# Substitutions in a nanobody against a bacterial plasmid maintenance system killer protein

The starting design is a 124-residue nanobody modelled against a plasmid maintenance system killer protein. CDR1 and CDR2 lie along the target's N-terminal region, while CDR3 and the end of CDR2 reach neighbouring strands and a loop. All structures and changes in binding here are predictions, not measurements.

Target: MEIQYHDKKVEKICTDFKKAKKELPAVVAEKLHALINLIESADNLQDIAEMQIYHLHPLQGKRTEQYALDIAGRRAGYRLVIIPLDANGNEWKEKDINVVYKSTEVIIAWEVSNHYE

Starting nanobody: QVQLVESGGGMVQPGGSLRLSCAASGFSVGDYIMAWVRRAPGKGPEWVSTILLYGSRAYYADSVKGRFTISRDNAKNTLYLQMNSLKPEDTALYYCARNTGRSPGVRSVENYYWGQGTQVTVSS

Predicted starting complex, target first:
């Protein structure tokens, strides 16, 4: 699956271990990079959604076009926020999450954040 | 200081071509999602095109798809818009734009910081 990045800083955190360790605990950085490699190997988001440890889910409220993945288990408190794109580059308006997961082939990695802080 | 300086506008007959350039300073065009926005006389801002971080992944408004091509040269720190088969309705002030990162959405003009613009006039 194609991964695009919100900006170069997010890209470096997701792809360069030395840069990631400046922003994240080493264990989280390792798990983030394993997740990035998995996403790159996946055909669509449905492949990721079947892996319960990542807990792929839409964000709430006005952020329903944004999705989150737990990086090092839910208790670690770190997540990857992604923006799935349709074939035209729009954020999905589709209400059926299974359609979104099966049809998404391009995502934007938007941020890596600690959702308990 | 972040600056975006557009150039390459001018007057052209219908069916003609122009290439717009945007010289960026204070940041690298390869580090951000970049776009072109235009503002026709008496109208609000219209999204034209967006280029993502990697390669040639780009999106276009339906009104320009197949006629316009967005590109960048990271070595020159410059964004381009090649405009072919120009029509009178393409007459507008064209702005180079950098995604702010404040909200998601690559097609929403409010998610971009834009420059001063360069005028394109298409008329007989």
């Amino acid at each position: 699956m194609e991964i695009q990045y919100h900006d170069k800083k997010v890209e470096k955190i997701c792809t360069d271990f030395k840069k990631a360790k400046k922003e994240l605990p080493a264990v989280v950085a390792e798990k983030l990079h394993a997740l990035i490699n998995l996403i790159e190997s996946a055909d669509n988001l449905q492949d990721i959604a079947e892996m319960q440890i990542y807990h792929l889910h839409p964000l709430q409220g006005k952020r329903t076009e944004q999705y989150a993945l737990d990086i090092a288990g839910r208790r670690a408190g770190y997540r990857l926020v992604i923006i799935p794109l349709d074939a035209n580059g729009n954020e999905w308006k589709e209400k059926d999450i299974n359609v979104v997961y099966k049809s998404t082939e391009v995502i934007i990695a938007w941020e890596v954040s600690n959702h308990y802080e | 200081q972040v600056q975006l300086v557009e150039s390459g506008g001018g007057m052209v007959q219908p069916g003609g071509s122009l290439r717009l350039s945007c010289a960026a300073s204070g940041f690298s065009v390869g580090d951000y999602i970049m776009a072109w926005v235009r503002r026709a006389p008496g109208k609000g801002p219209e999204w034209v095109s967006t280029i993502l971080l990697y390669g040639s992944r780009a999106y276009y408004a339906d009104s320009v798809k197949g006629r316009f091509t967005i590109s960048r040269d990271n070595a020159k720190n410059t964004l381009y818009l090649q405009m072919n088969s120009l029509k009178p309705e393409d007459t507008a002030l064209y702005y180079c734009a950098r995604n702010t990162g404040r909200s998601p959405g690559v097609r929403s003009v409010e998610n971009y910081y834009w420059g001063q613009g360069t005028q394109v006039t298409v008329s007989s």

Numbering is sequential along each chain, not by an antibody scheme. Residues belong to the binder unless marked as the target's.

## 1. D31K/R107Y

The predicted outcome of D31K/R107Y is a large loss of binding. In the parent sequence (the best design so far), D31 rests against target K8 with a hydrogen bond between their backbones, and R107 hydrogen-bonds to target N90. The mutant cannot be placed reliably. Lysine may repel target K8, but either substitution could be responsible.

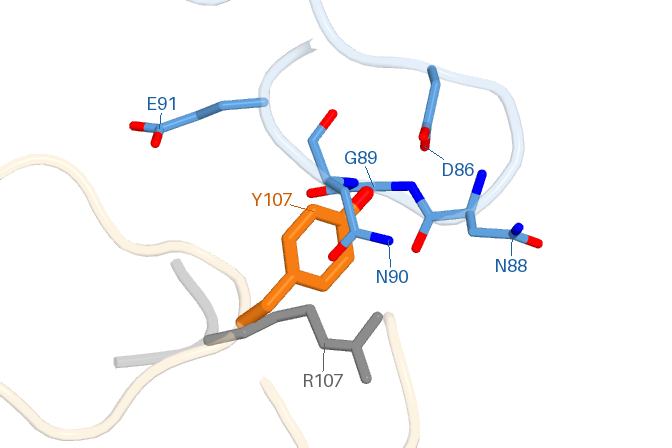
R107Y overlaid on the parent pose near target N88, N90 and E91, with the old side chain gray, the new one orange and target residues blue. Here and below, any dashes link polar atoms that lie close in one sampled model; a bond that most other predictions lack is treated as absent in the text.

## 2. L53P/S103K

Introduced into the parent sequence, L53P/S103K produces a large predicted loss in binding. L53 contacts target Y5 and D7, and its backbone hydrogen-bonds to target Q4, while S103 only grazes target W110. No dependable pose emerges. Proline lacks an amide hydrogen and restricts the backbone, so it may disrupt CDR2, though its effect is not isolated.

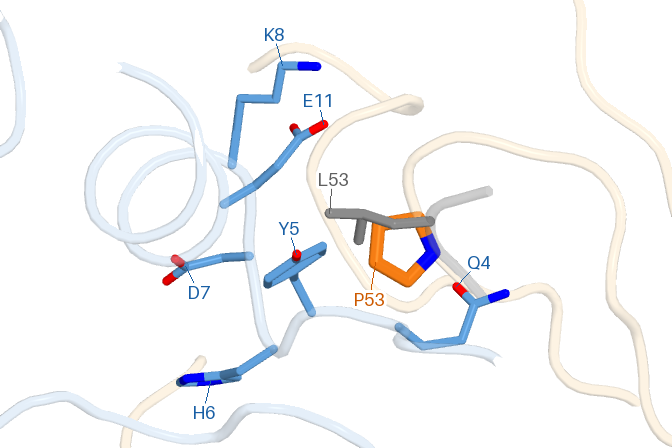
L53P overlaid on the parent pose beside target Q4, Y5 and D7.

## 3. Y54V/S103W

Relative to the parent sequence, Y54V/S103W makes the modelled interaction much stronger. Valine gives up tyrosine's hydrogen bond to target E11, but keeps the backbone bond to target Q4 and fits against target Q4 and Y5. W103 reaches target I83, E91 and W110, far more surface than serine covered. Either change in packing could explain the gain, and both substitutions carry forward.

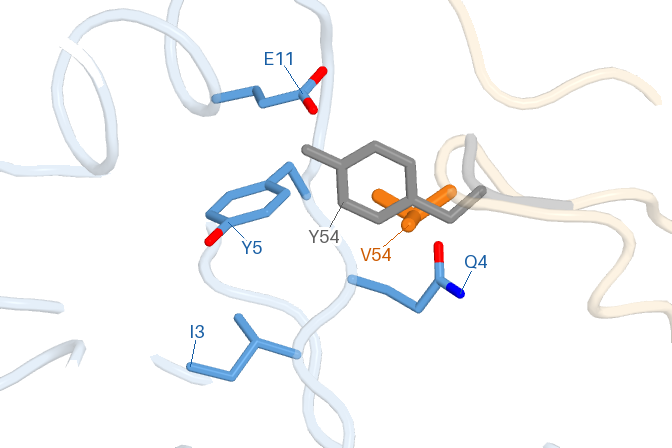
Y54V beside target Q4, Y5 and E11.

## 4. L53W/W103R

The computed outcome of L53W/W103R is a large loss of binding. The substitutions replace the leucine lying against target Y5, D7 and E11 and the newly added tryptophan, leaving no trustworthy pose. An indole may be too bulky at 53, but this pair cannot separate that from arginine's effect.

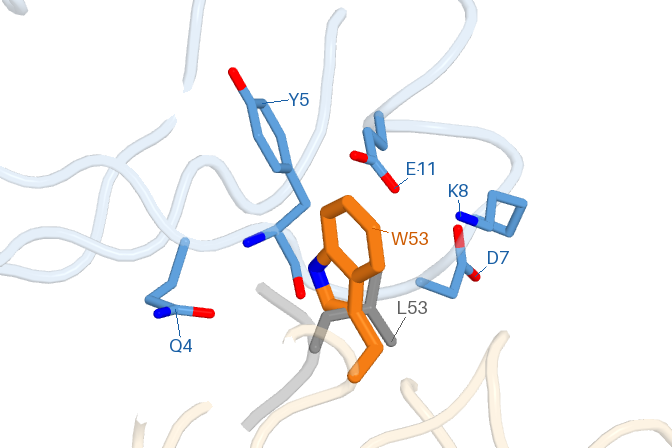
L53W overlaid on the parent pose near target Y5, D7 and E11.

## 5. L53R/N99T

In the parent sequence, L53R/N99T produces a steep drop in predicted binding. N99 only brushes target H6 and W110, so losing the better-packed L53 seems the likelier cause. Arginine might look suited to target D7 and E11, but target K8 is also close, and there is no reliable pose to settle the matter.

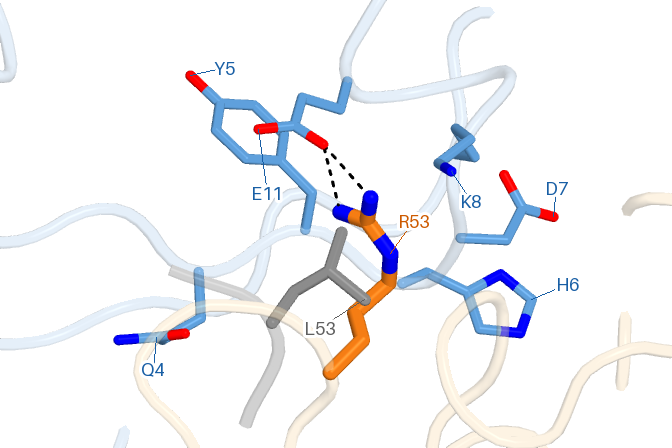
L53R near target D7, K8 and E11.

## 6. D31Q

Compared with the parent sequence, D31Q makes the predicted interaction much weaker. Glutamine keeps both the backbone bond and the packing with target K8, and W103 even adds target I108, so the contacts do not explain the loss. Aspartate's negative charge may matter beside that lysine, which would also fit mutant 1.

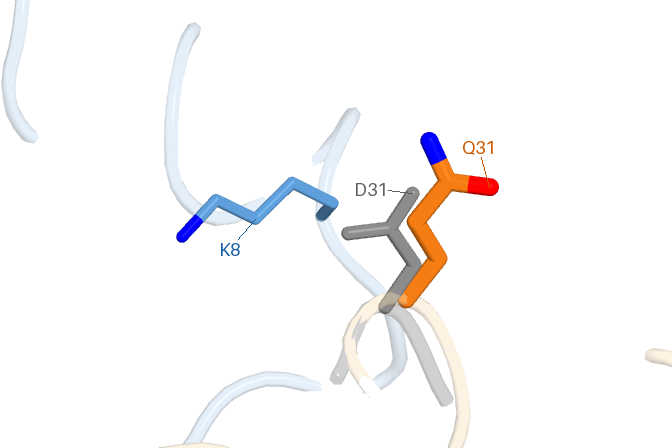
D31Q beside target K8.

## 7. L52A/W103F

The expected outcome of L52A/W103F is a large loss of binding. Both side chains shrink, one where it meets target Q4 and the other where it covers target I83, E91 and W110. The mutant's placement is uncertain, and reduced packing at either site could be the reason.

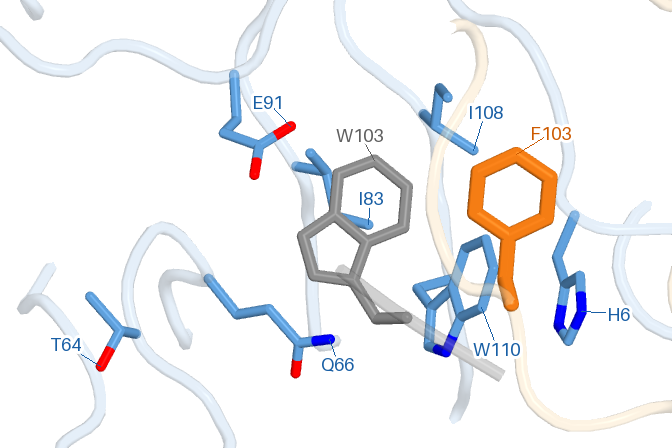
W103F overlaid on the parent pose near target I83, E91 and W110.

## 8. S56D/V106I

Added to the parent sequence, S56D/V106I produces a gain in predicted binding. Position 56 has no lasting contact before or after, and isoleucine meets target G89 as valine did. Elsewhere, R57 shifts its packing from target Q4 to target E2 and target V106, and L53 leaves target Y5. Nothing clearly explains the gain. Both substitutions are kept.

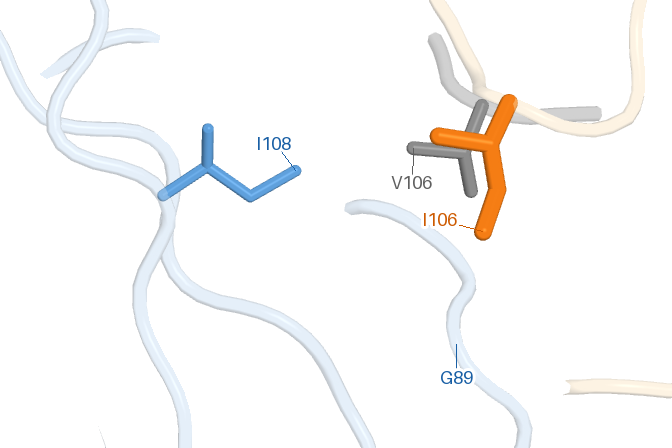
Binder V106I beside target G89 and I108.

## 9. V54K/W103R

Relative to the parent sequence, V54K/W103R makes the modelled interaction neither stronger nor weaker. Lysine keeps the backbone bond to target Q4 and still leans on target Y5, perhaps through its aliphatic stem. In this parent W103 only skims target Q66 and W110, and arginine still skims the latter, so there may be little to lose. Neither substitution is kept.

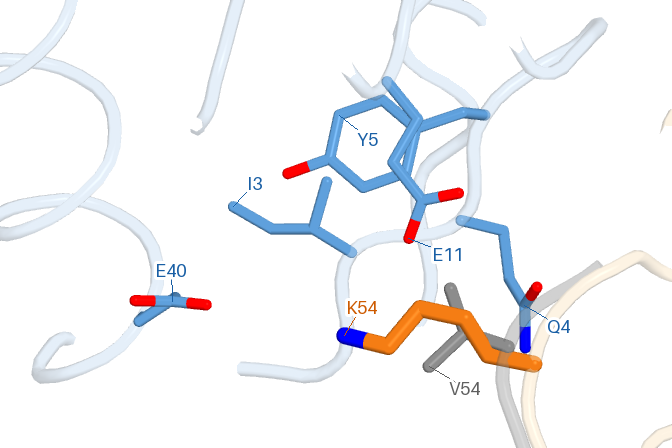
V54K near target Q4, Y5, E11 and E40.

## 10. W103F

The outcome of W103F is no real change in predicted binding. Phenylalanine stays in light contact with target W110, and P104 picks up target Q66. This points toward L52A as the problem in mutant 7, although that parent held W103 more closely against the target. Tryptophan stays.

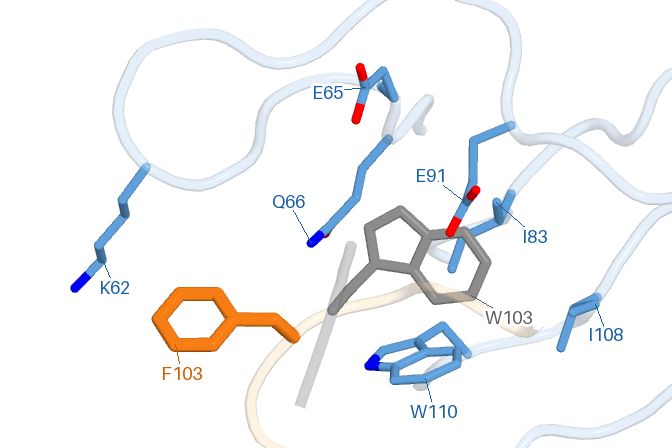
W103F near target Q66, I83 and W110.

## 11. Y59R

Introduced into the parent sequence, Y59R produces a large loss in computed binding. Tyrosine spans target L85, N88 and G89, whereas arginine retains only the last. New contacts elsewhere, including a backbone hydrogen bond from I106 to target E91, do not compensate. The target loop appears to prefer a broad aromatic ring to a flexible, charged chain.

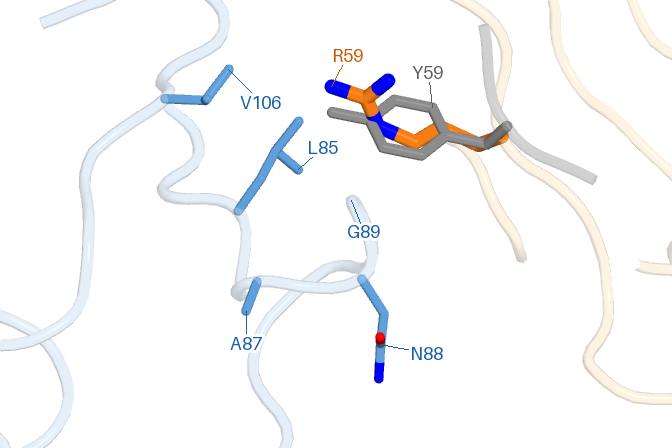
Y59R beside target L85, N88 and G89.

## 12. N99H

Against the parent sequence, N99H makes the predicted interaction stronger. Asparagine scarcely reaches target H6 and W110, whereas histidine settles against that tryptophan, and P104 gains target Q66. Contact between the imidazole and indole rings plausibly supplies the improvement. H99 carries forward.

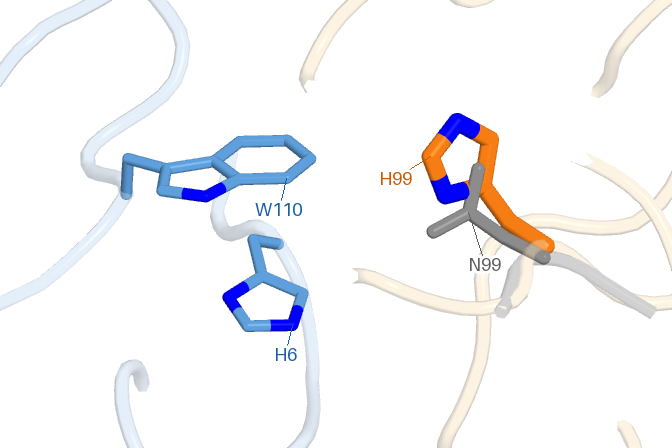
N99H beside target H6 and W110.

## 13. W103R/I106V

The modelled outcome of W103R/I106V is essentially unchanged binding. Position 103 trades packing on target K62 for a glancing contact with target W110, and position 106 loosens against target G89. P104 adds target E91, which may offset this. The parent sequence stays.

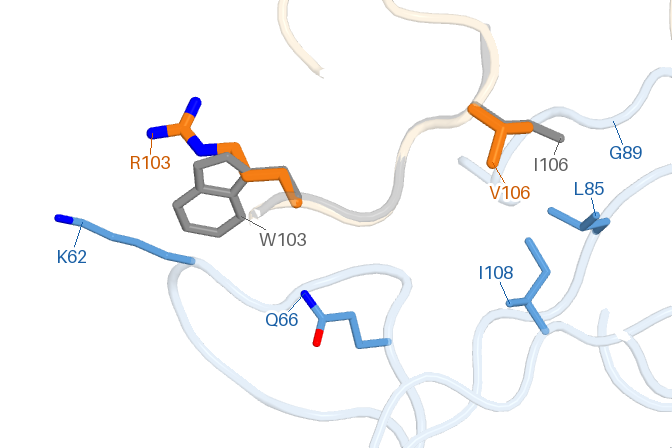
Binder W103R/I106V near target K62, Q66, G89 and I108.

## 14. L52F/V54Y

In the parent sequence, L52F/V54Y produces a large predicted loss in binding. F52 keeps target Q4 and adds target L85 and I108, but Y54 retains only its backbone bond, and I106 and R107 both leave target G89. The larger rings may wedge the surfaces apart, though neither can be blamed alone.

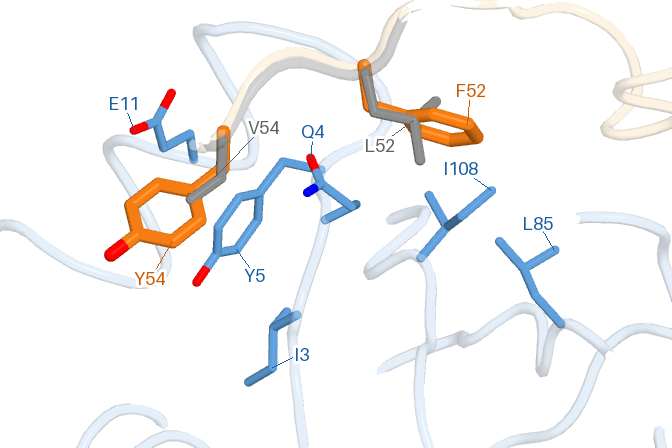
L52F/V54Y near target Q4, Y5, L85 and I108.

## 15. V54S

Relative to the parent sequence, V54S makes the computed interaction weaker. Serine keeps the backbone bond to target Q4 and adds a side-chain hydrogen bond to it, but loses valine's packing against target Q4 and Y5. Nonpolar contact seems worth more here than the extra bond, and valine stays.

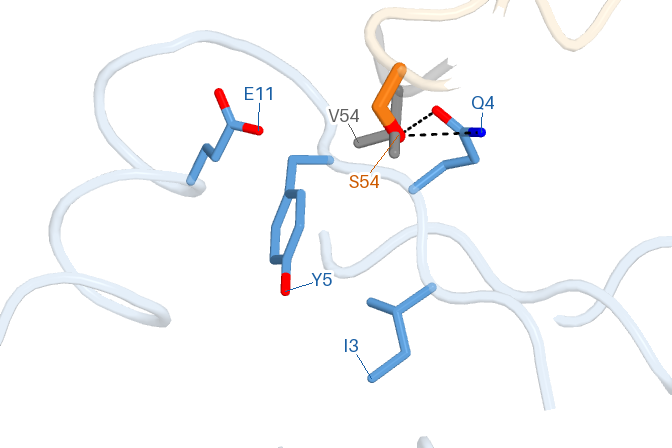
V54S beside target Q4 and Y5.

## What the target wants

The best design is mutant 12, carrying Y54V/S56D/N99H/S103W/V106I, and it is predicted to bind far better than the start.

Final nanobody: QVQLVESGGGMVQPGGSLRLSCAASGFSVGDYIMAWVRRAPGKGPEWVSTILLVGDRAYYADSVKGRFTISRDNAKNTLYLQMNSLKPEDTALYYCARHTGRWPGIRSVENYYWGQGTQVTVSS

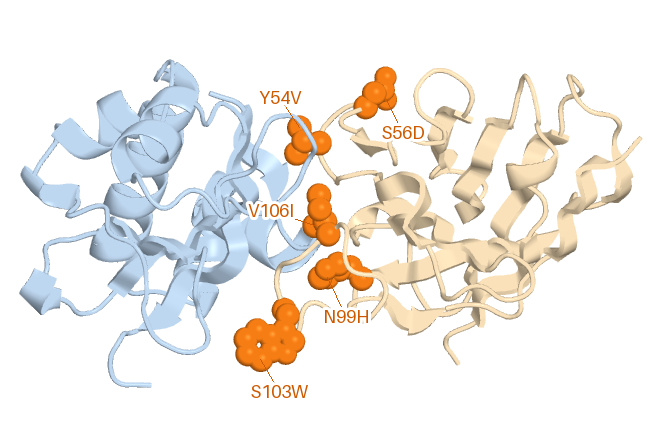
The final complex, with the target pale blue, the binder pale orange and side chains that differ from the start as orange spheres.

The predictions favor a CDR2 whose backbone hydrogen-bonds to target Q4 at positions 53 and 54, with leucines at 52 and 53 and a side chain such as valine at 54 that packs against target Y5. Single substitutions support aspartate at 31 beside target K8, tyrosine at 59 across the target loop, and histidine at 99 against target W110. R57 forms a salt bridge with target E2 and R107 contacts the loop, though neither is tested alone.

Position 103 is tolerant in the later parents, accepting phenylalanine and, in paired substitutions, arginine. The predictions argue against removing the charge at 31, replacing the ring at 59 with arginine, or putting serine at 54. On the less direct evidence of double mutants, they also disfavor resizing L52 and placing proline, tryptophan or arginine at 53.